# Designing a minibinder for a Bacillota nucleotidyltransferase domain

The target is a polymerase beta nucleotidyltransferase domain-containing protein from Bacillota, possibly a single domain of it. The site consists mostly of loops.

Target sequence: MNFGLKDEDLDELNNLFGRYPEVEKVIIFGSRAMGNYKKGSDVDLAITGKEVTQETINQINYWLNEESSMPYFFDVIQYEQISNESLKQHIEENGYSLPLY

Starting binder, 85 residues: QFIFAALAGTFSEEEQRFAAQIAKYFRKNGDGLLDPDDPNDAEFADIFIDALEDGNRAAEYAYYYITSSPRNREFLREQRERLLQ

Here is the predicted structure of the unmutated complex.
């Protein structure tokens, strides 16, 4: 399952997240995880890790949305900071962990 | 790029996000030309055409600037034909 992303996209994500050892898991959720996405749908990612900080999240969001050549909007959130329980449950029930090295 | 930022206040959330994607491509493509052999540019073109068909206003405003290049116009025309077949 590739969530409507090219192999090159997934490789780029893995290379990026590999630069952040505090990132323990990256979970894709939302329409791409449920299979009801359009080509232009957002890429919704939830990041876990006990040493992940807001700076971690800010840097990843910046790179994906401002520096990467991938033509998608990325919405990257920190799983541990989610206060909306319905969103947490959605991610737990419908999210897929991306393979990291 | 500044045009899209100036219009963002009137755009929906979806339109604002797509405006940001367009701005990223202008920022990264210094000559403003889409390369049919670049998989990211081809995917962007497909996404752009779908947004035009959906009436996305960021795409509609950007169309004028993107197709001022005959090369981009021909590329988008070819991609649209493939998508509409």
């Amino acid at each position: 399952m590739n969530f409507g992303l090219k192999d090159e996209d997934l490789d780029e994500l893995n290379n990026l997240f590999g630069r952040y050892p505090e990132v323990e898991k990256v979970i894709i959720f939302g329409s791409r995880a449920m299979g009801n996405y359009k080509k232009g749908s957002d890429v919704d990612l939830a990041i876990t890790g006990k040493e992940v900080t807001q700076e971690t999240i800010n840097q990843i969001n910046y790179w994906l949305n401002e520096e990467s050549s991938m033509p998608y909007f990325f919405d990257v959130i920190q799983y541990e900071q989610i206060s909306n329980e319905s969103l947490k449950q959605h991610i737990e029930e419908n999210g897929y962990s991306l393979p990291l090295y | 790029q500044f045009i899209f930022a100036a219009l963002a206040g009137t755009f929906s959330e979806e339109e604002q996000r797509f405006a940001a994607q367009i701005a990223k491509y202008f920022r990264k493509n210094g000559d403003g030309l889409l390369d049919p052999d670049d998989p990211n540019d081809a995917e962007f073109a497909d996404i752009f055409i779908d947004a035009l068909e959906d009436g996305n206003r960021a795409a509609e405003y950007a169309y004028y600037y993107i197709t001022s290049s005959p090369r981009n116009r021909e590329f988008l025309r070819e991609q649209r034909e493939r998508l509409l077949q």

The binder's second and third helices face two main stretches of the target, K38 to D42 and L64 to F74. Nothing here rests on binding measurements: every structure and outcome is a prediction. Each candidate is made from the baseline, the best design so far, and compared with it.

## Around the target's two loops

Problem: Binder E43 forms a salt bridge with target K39 and rests against target P71 and Y72. What does E43→R do?

Solution: The candidate ranks worse, so E43 stays. No reliable pose emerges, leaving no contacts to explain the result.

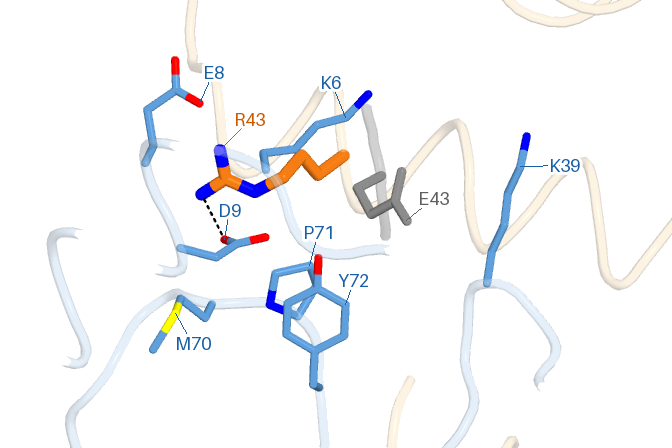
E43→R near target K39, P71 and Y72, with the old side chain gray, the new one orange and target residues blue. These views use one predicted model apiece and draw its polar contacts as dashes; the discussion ignores those that don't recur across predictions.

Problem: Binder Q21 hydrogen-bonds to the backbone of target P71 and touches target Y72 and F73. How does Q21→V fare?

Solution: It ranks far better and becomes the baseline. Valine gives up the hydrogen bond and nestles against all three residues. Their rings probably suit a compact, nonpolar side chain better than a flexible amide.

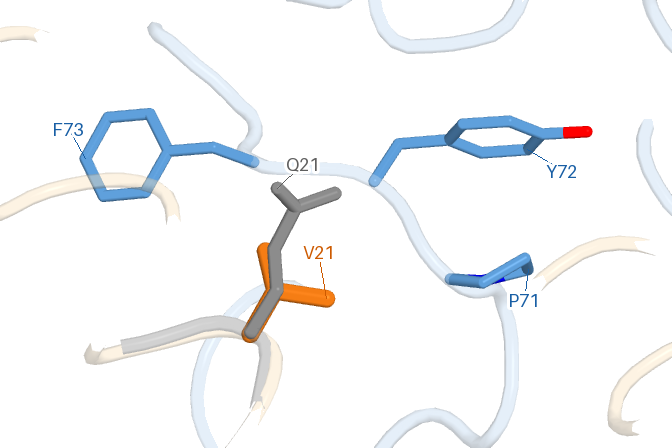
Q21→V beside target P71, Y72 and F73.

Problem: Binder D54 makes a salt bridge with target K38. What comes of D54→E?

Solution: The design ranks better, and the change is kept. The bridge persists, and binder D46 regains close contact with target K39. Glutamate's extra carbon may let it reach K38 more comfortably.

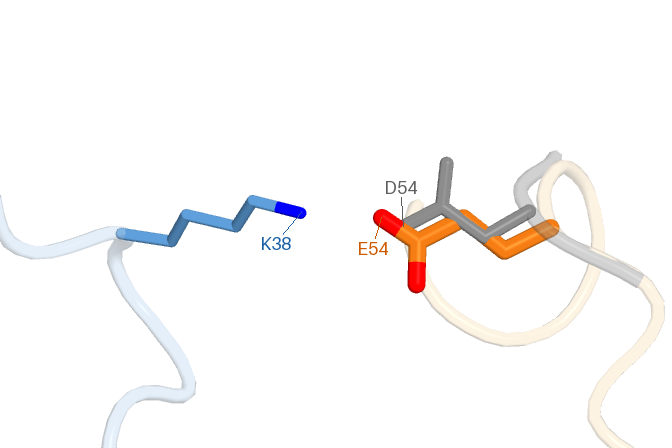
D54→E beside target K38.

## The edge near target K6

Problem: Binder P39 leans on target K6. What happens with P39→D?

Solution: This ranks worse, and proline remains. Aspartate touches K6 but forms no salt bridge. The contacts say little more, though proline's rigidity may help shape this end of the binder's third helix.

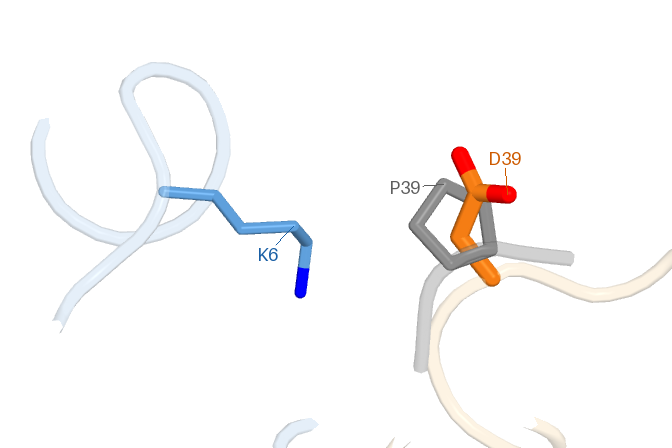
P39→D beside target K6.

Problem: Binder N40 hydrogen-bonds to target K6 and the target S69 backbone, and lies against target S69 and P71. What about N40→Y?

Solution: It ranks far worse and is dropped. Tyrosine hydrogen-bonds to target D9 and E12 instead, while touching target S69, M70 and P71. Binder E43 loses its bridge to target K39, suggesting that the bulky ring shifts the helix.

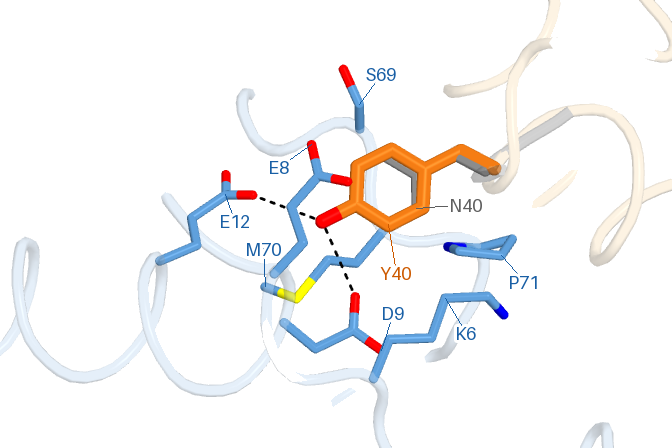
N40→Y among target K6, D9, E12, S69 and P71.

Problem: Binder E43 still pairs with target K39 and touches target P71 and Y72, now also hydrogen-bonding to Y72. What does E43→K do?

Solution: The ranking is about level, and the baseline stands. Lysine bridges to target E8 and D9 and touches target K6 and P71, while binder N40 loses hydrogen bonds. Gains may offset losses. Since arginine fared worse, charge alone does not seem to decide this position.

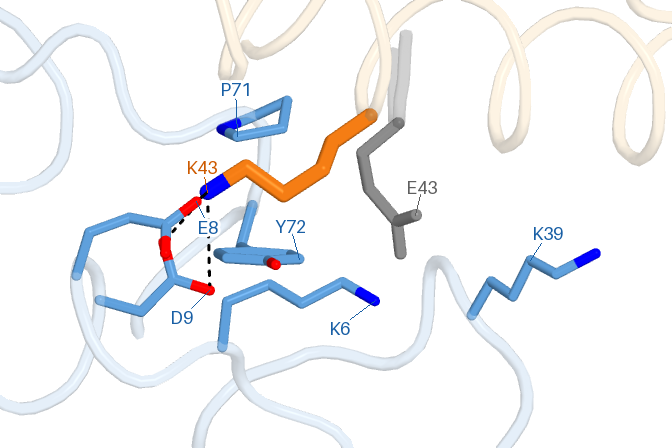
E43→K among target K6, E8, D9, K39 and P71.

## Around target P71 and F73

Problem: Binder R17 forms a salt bridge with target D42 and lies along target F73. How does R17→F compare?

Solution: It ranks far worse, so arginine stays. The binder cannot be placed with confidence. Phenylalanine could plausibly meet F73, but it offers no charge for D42, which may be the costly loss.

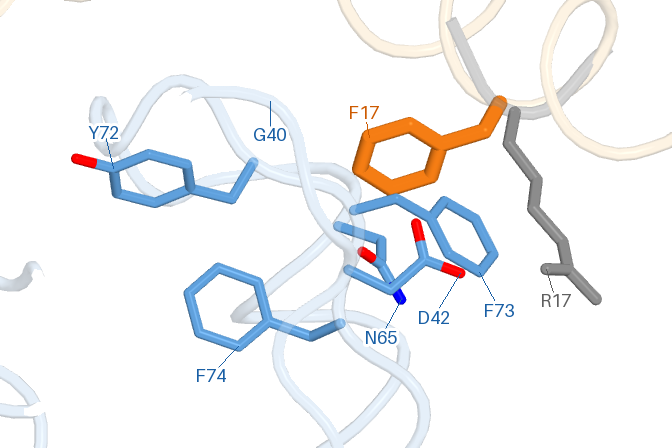
R17→F overlaid on the baseline's pose, near target D42, Y72 and F73.

Problem: Binder K24 hydrogen-bonds to the target backbone at L64, M70 and Y72, and binder E54 pairs with target K38. What follows from K24→R with E54→D?

Solution: Together they rank worse, and neither is kept. Arginine bonds to the target backbone at N65, S68, M70 and Y72, and aspartate retains the K38 bridge. Undoing the earlier gain at position 54 could explain the decline, so arginine's own effect is unclear.

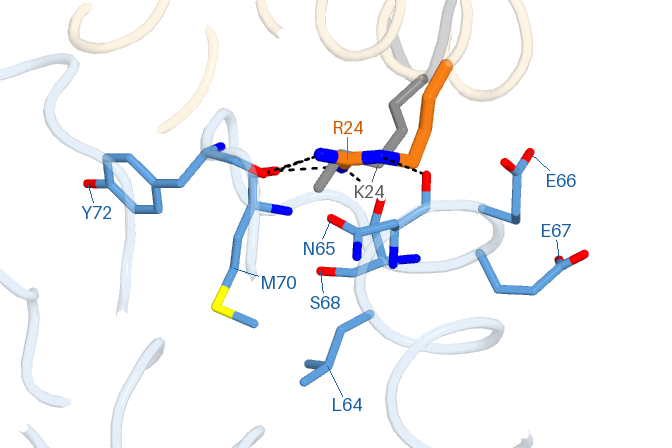
K24→R near target L64, N65, S68, M70 and Y72.

Problem: Binder F44 sits against target P71. What is the effect of F44→E?

Solution: The candidate ranks far worse and is discarded. It yields no dependable pose. An aromatic face suits a proline ring, whereas glutamate would probably bring an unpaired charge into a nonpolar spot.

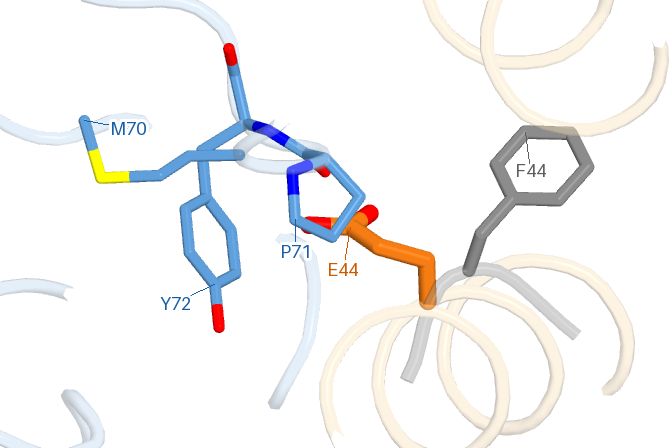
F44→E overlaid on the baseline's pose, near target M70, P71 and Y72.

## The target's lysine loop and the binder's periphery

Problem: Binder D46 pairs with target K39, and binder I47 touches target K39, G40, P71 and Y72. How do D46→E and I47→T fare together?

Solution: They rank far worse, leaving the baseline as it is. No trustworthy pose results. The smaller, polar threonine may fail to fill the space between the target loops, but neither change is tested alone.

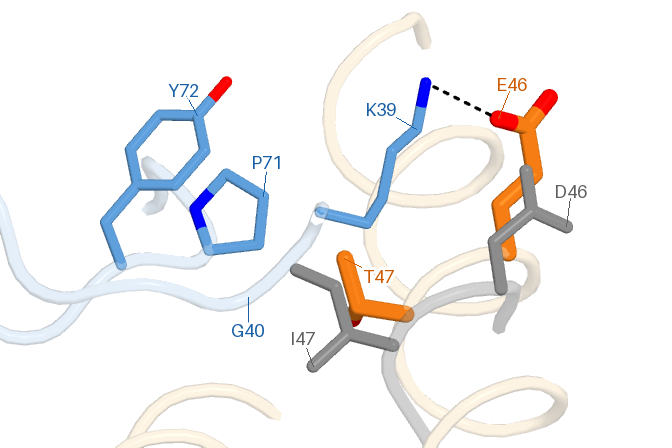
D46→E and I47→T near target K39, G40, P71 and Y72.

Problem: Neither binder A5, in a loop, nor binder D50, in the third helix, consistently touches the target. What do A5→G and D50→E do?

Solution: The pair ranks better, and both enter the baseline. G5 makes no lasting contact, but E50 lies against target K38 and K39 and hydrogen-bonds to the target backbone at K39 and G40. Binder E43 and D46 lose their bridges to K39. Glutamate's longer reach is a plausible reason for the gain, although the credit cannot be divided.

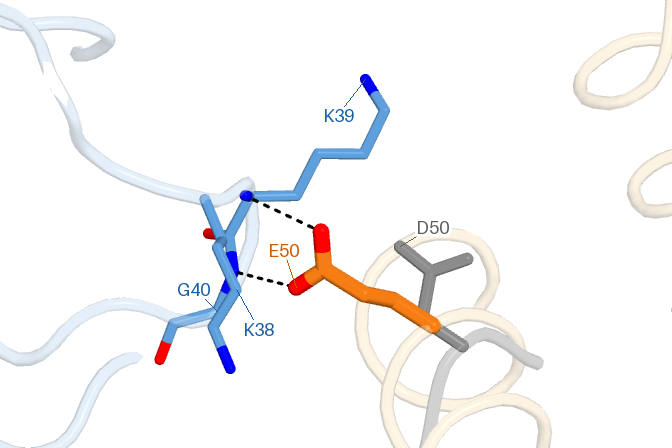
D50→E beside target K38, K39 and G40.

Problem: Binder F75, in the fifth helix, has no regular contact with the target. Does F75→L matter?

Solution: It ranks worse, so F75 remains. Leucine also stays off the target, and contacts elsewhere shift without explaining the result. The smaller side chain might alter the binder's internal packing.

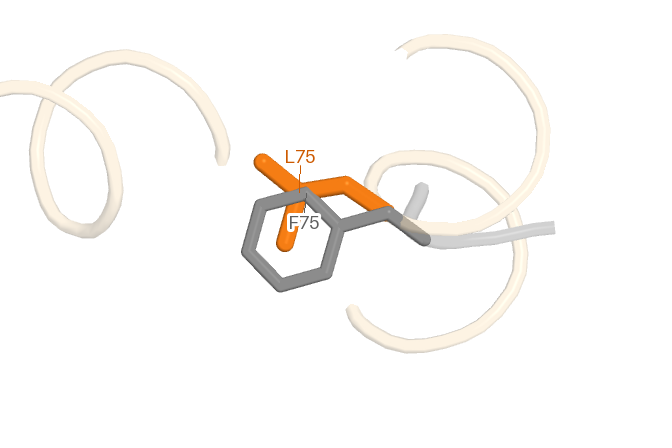
F75→L, with no target residue near enough to draw.

## Along the binder's second helix

Problem: Binder A20 touches target F73, and binder V21 meets target P71, Y72 and F73. What happens with A20→S and V21→L?

Solution: This candidate ranks worse and is set aside. Serine only grazes F73, while leucine keeps Y72 and F73 but loses P71. Added polarity, a different shape or both may loosen the fit.

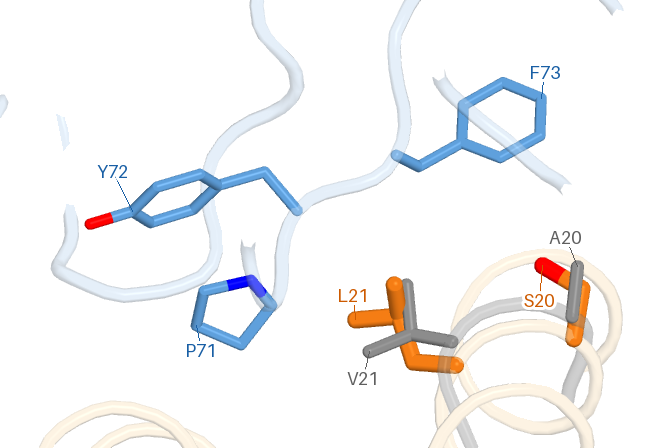
A20→S and V21→L beside target P71, Y72 and F73.

Problem: With binder V21 against target P71, Y72 and F73, what does V21→R do?

Solution: The result ranks far worse, and valine stays. Arginine leaves the rings to hydrogen-bond with the target G40 backbone. Binder A20 loses target F73, and binder E14 loses its bridge to target K38. A long, charged side chain seems ill suited to this patch.

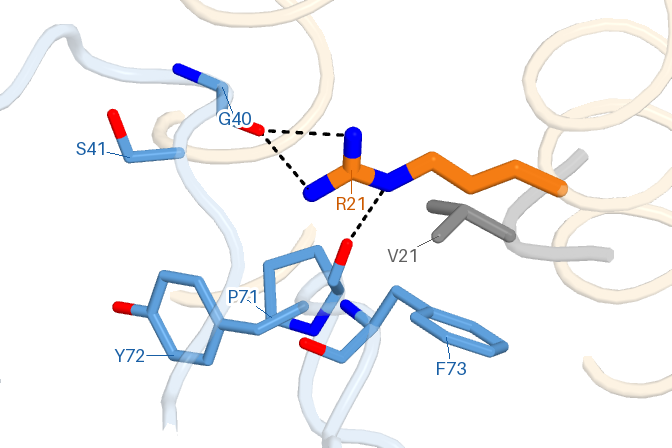
V21→R among target G40, P71, Y72 and F73.

Problem: Binder A23 has no persistent target contact, while binder K28 touches target S69. How do A23→L and K28→R compare with the baseline?

Solution: They rank worse and are not carried forward. L23 gains no lasting contact, R28 still touches S69, and binder R27 loses its packing against target E66. These shifts give no clear explanation.

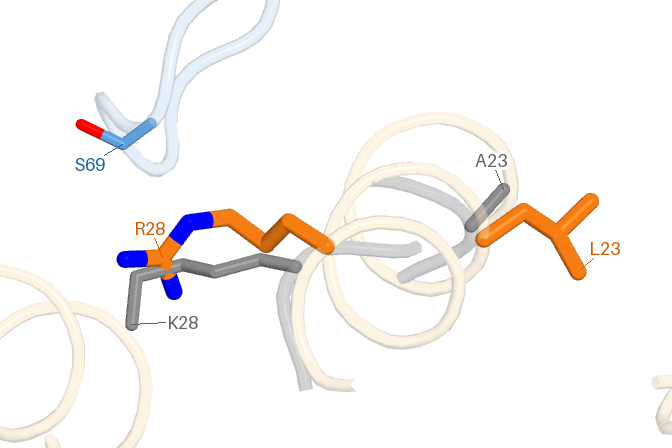
A23→L and K28→R, shown with target S69.

Problem: Binder V21 still contacts target P71, Y72 and F73. What comes of V21→T?

Solution: Threonine ranks worse, so valine is retained. The new side chain touches only P71, and binder A20 loses F73. Because threonine and valine have similar shapes, the hydroxyl's polarity is the likely cause.

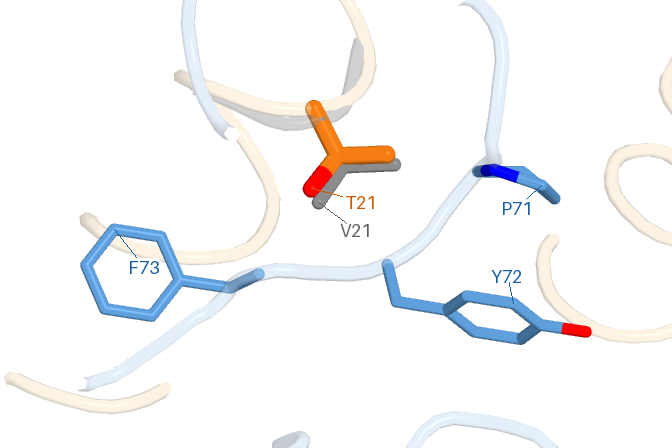
V21→T beside target P71, Y72 and F73.

## Across the binder's helices

Problem: Binder R17 pairs with target D42 and touches target F73, while binder I47 meets target K39, G40, P71 and Y72. What follows from R17→A with I47→L?

Solution: The combination ranks far worse and is dropped. Alanine keeps F73 but loses D42, leucine loses G40, and binder F44 parts from P71. The missing salt bridge would fit the R17→F result, though leucine's different branching may also contribute.

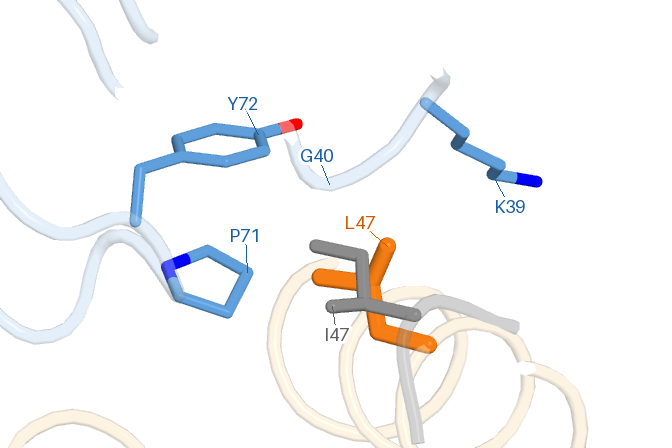
I47→L near target K39, G40, P71 and Y72.

Problem: Binder R77, in the fifth helix, makes no sustained contact with the target. What does R77→Q do?

Solution: It ranks about the same, and the baseline is unchanged. Glutamine does not engage the target either, which probably explains the indifference.

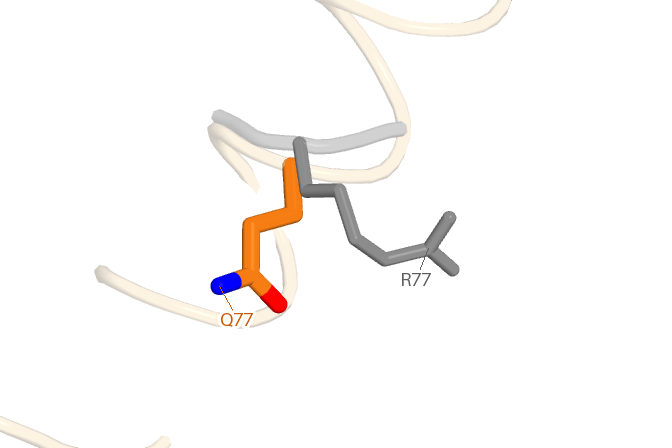
R77→Q, with no target residue close enough to show.

## The interface as a whole

The best design carries Q21→V, D54→E, A5→G and D50→E. It ranks far better than the start, and its interface is predicted with confidence.

Final sequence: QFIFGALAGTFSEEEQRFAAVIAKYFRKNGDGLLDPDDPNDAEFADIFIEALEEGNRAAEYAYYYITSSPRNREFLREQRERLLQ

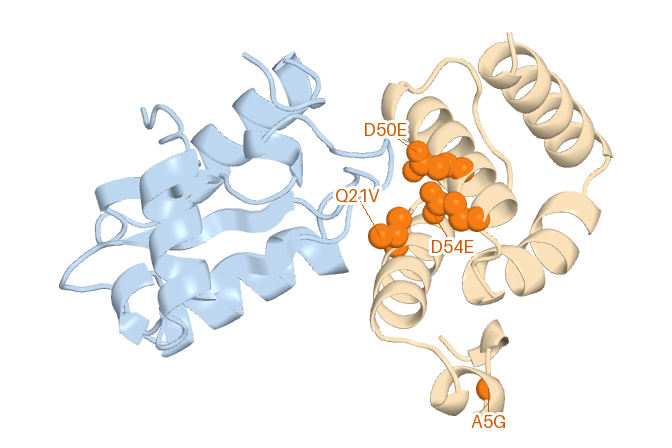
The final complex, with the target pale blue, the binder pale orange and side chains that differ from the start as orange spheres.

The predictions favor a nonpolar center over target P71, Y72 and F73, supplied by binder A20, V21, F44 and I47. Position 21 gives the clearest lesson: compact valine outranks glutamine, threonine and arginine. Position 44 prefers its aromatic ring to an acid, while the case for A20 and I47 rests on paired changes.

Around that center, they favor polar side chains of suitable reach: binder R17 for target D42, binder N40 for target K6 and S69, and binder E54 for target K38. Binder K24 and E50 hydrogen-bond to the target backbone, although neither is tested alone.

The changes to avoid, on these predictions, are polarity or charge in the center, loss of arginine at binder position 17 and a bulky ring at 40. Binder P39 and F75 are also worth keeping, even though F75 lies outside the interface.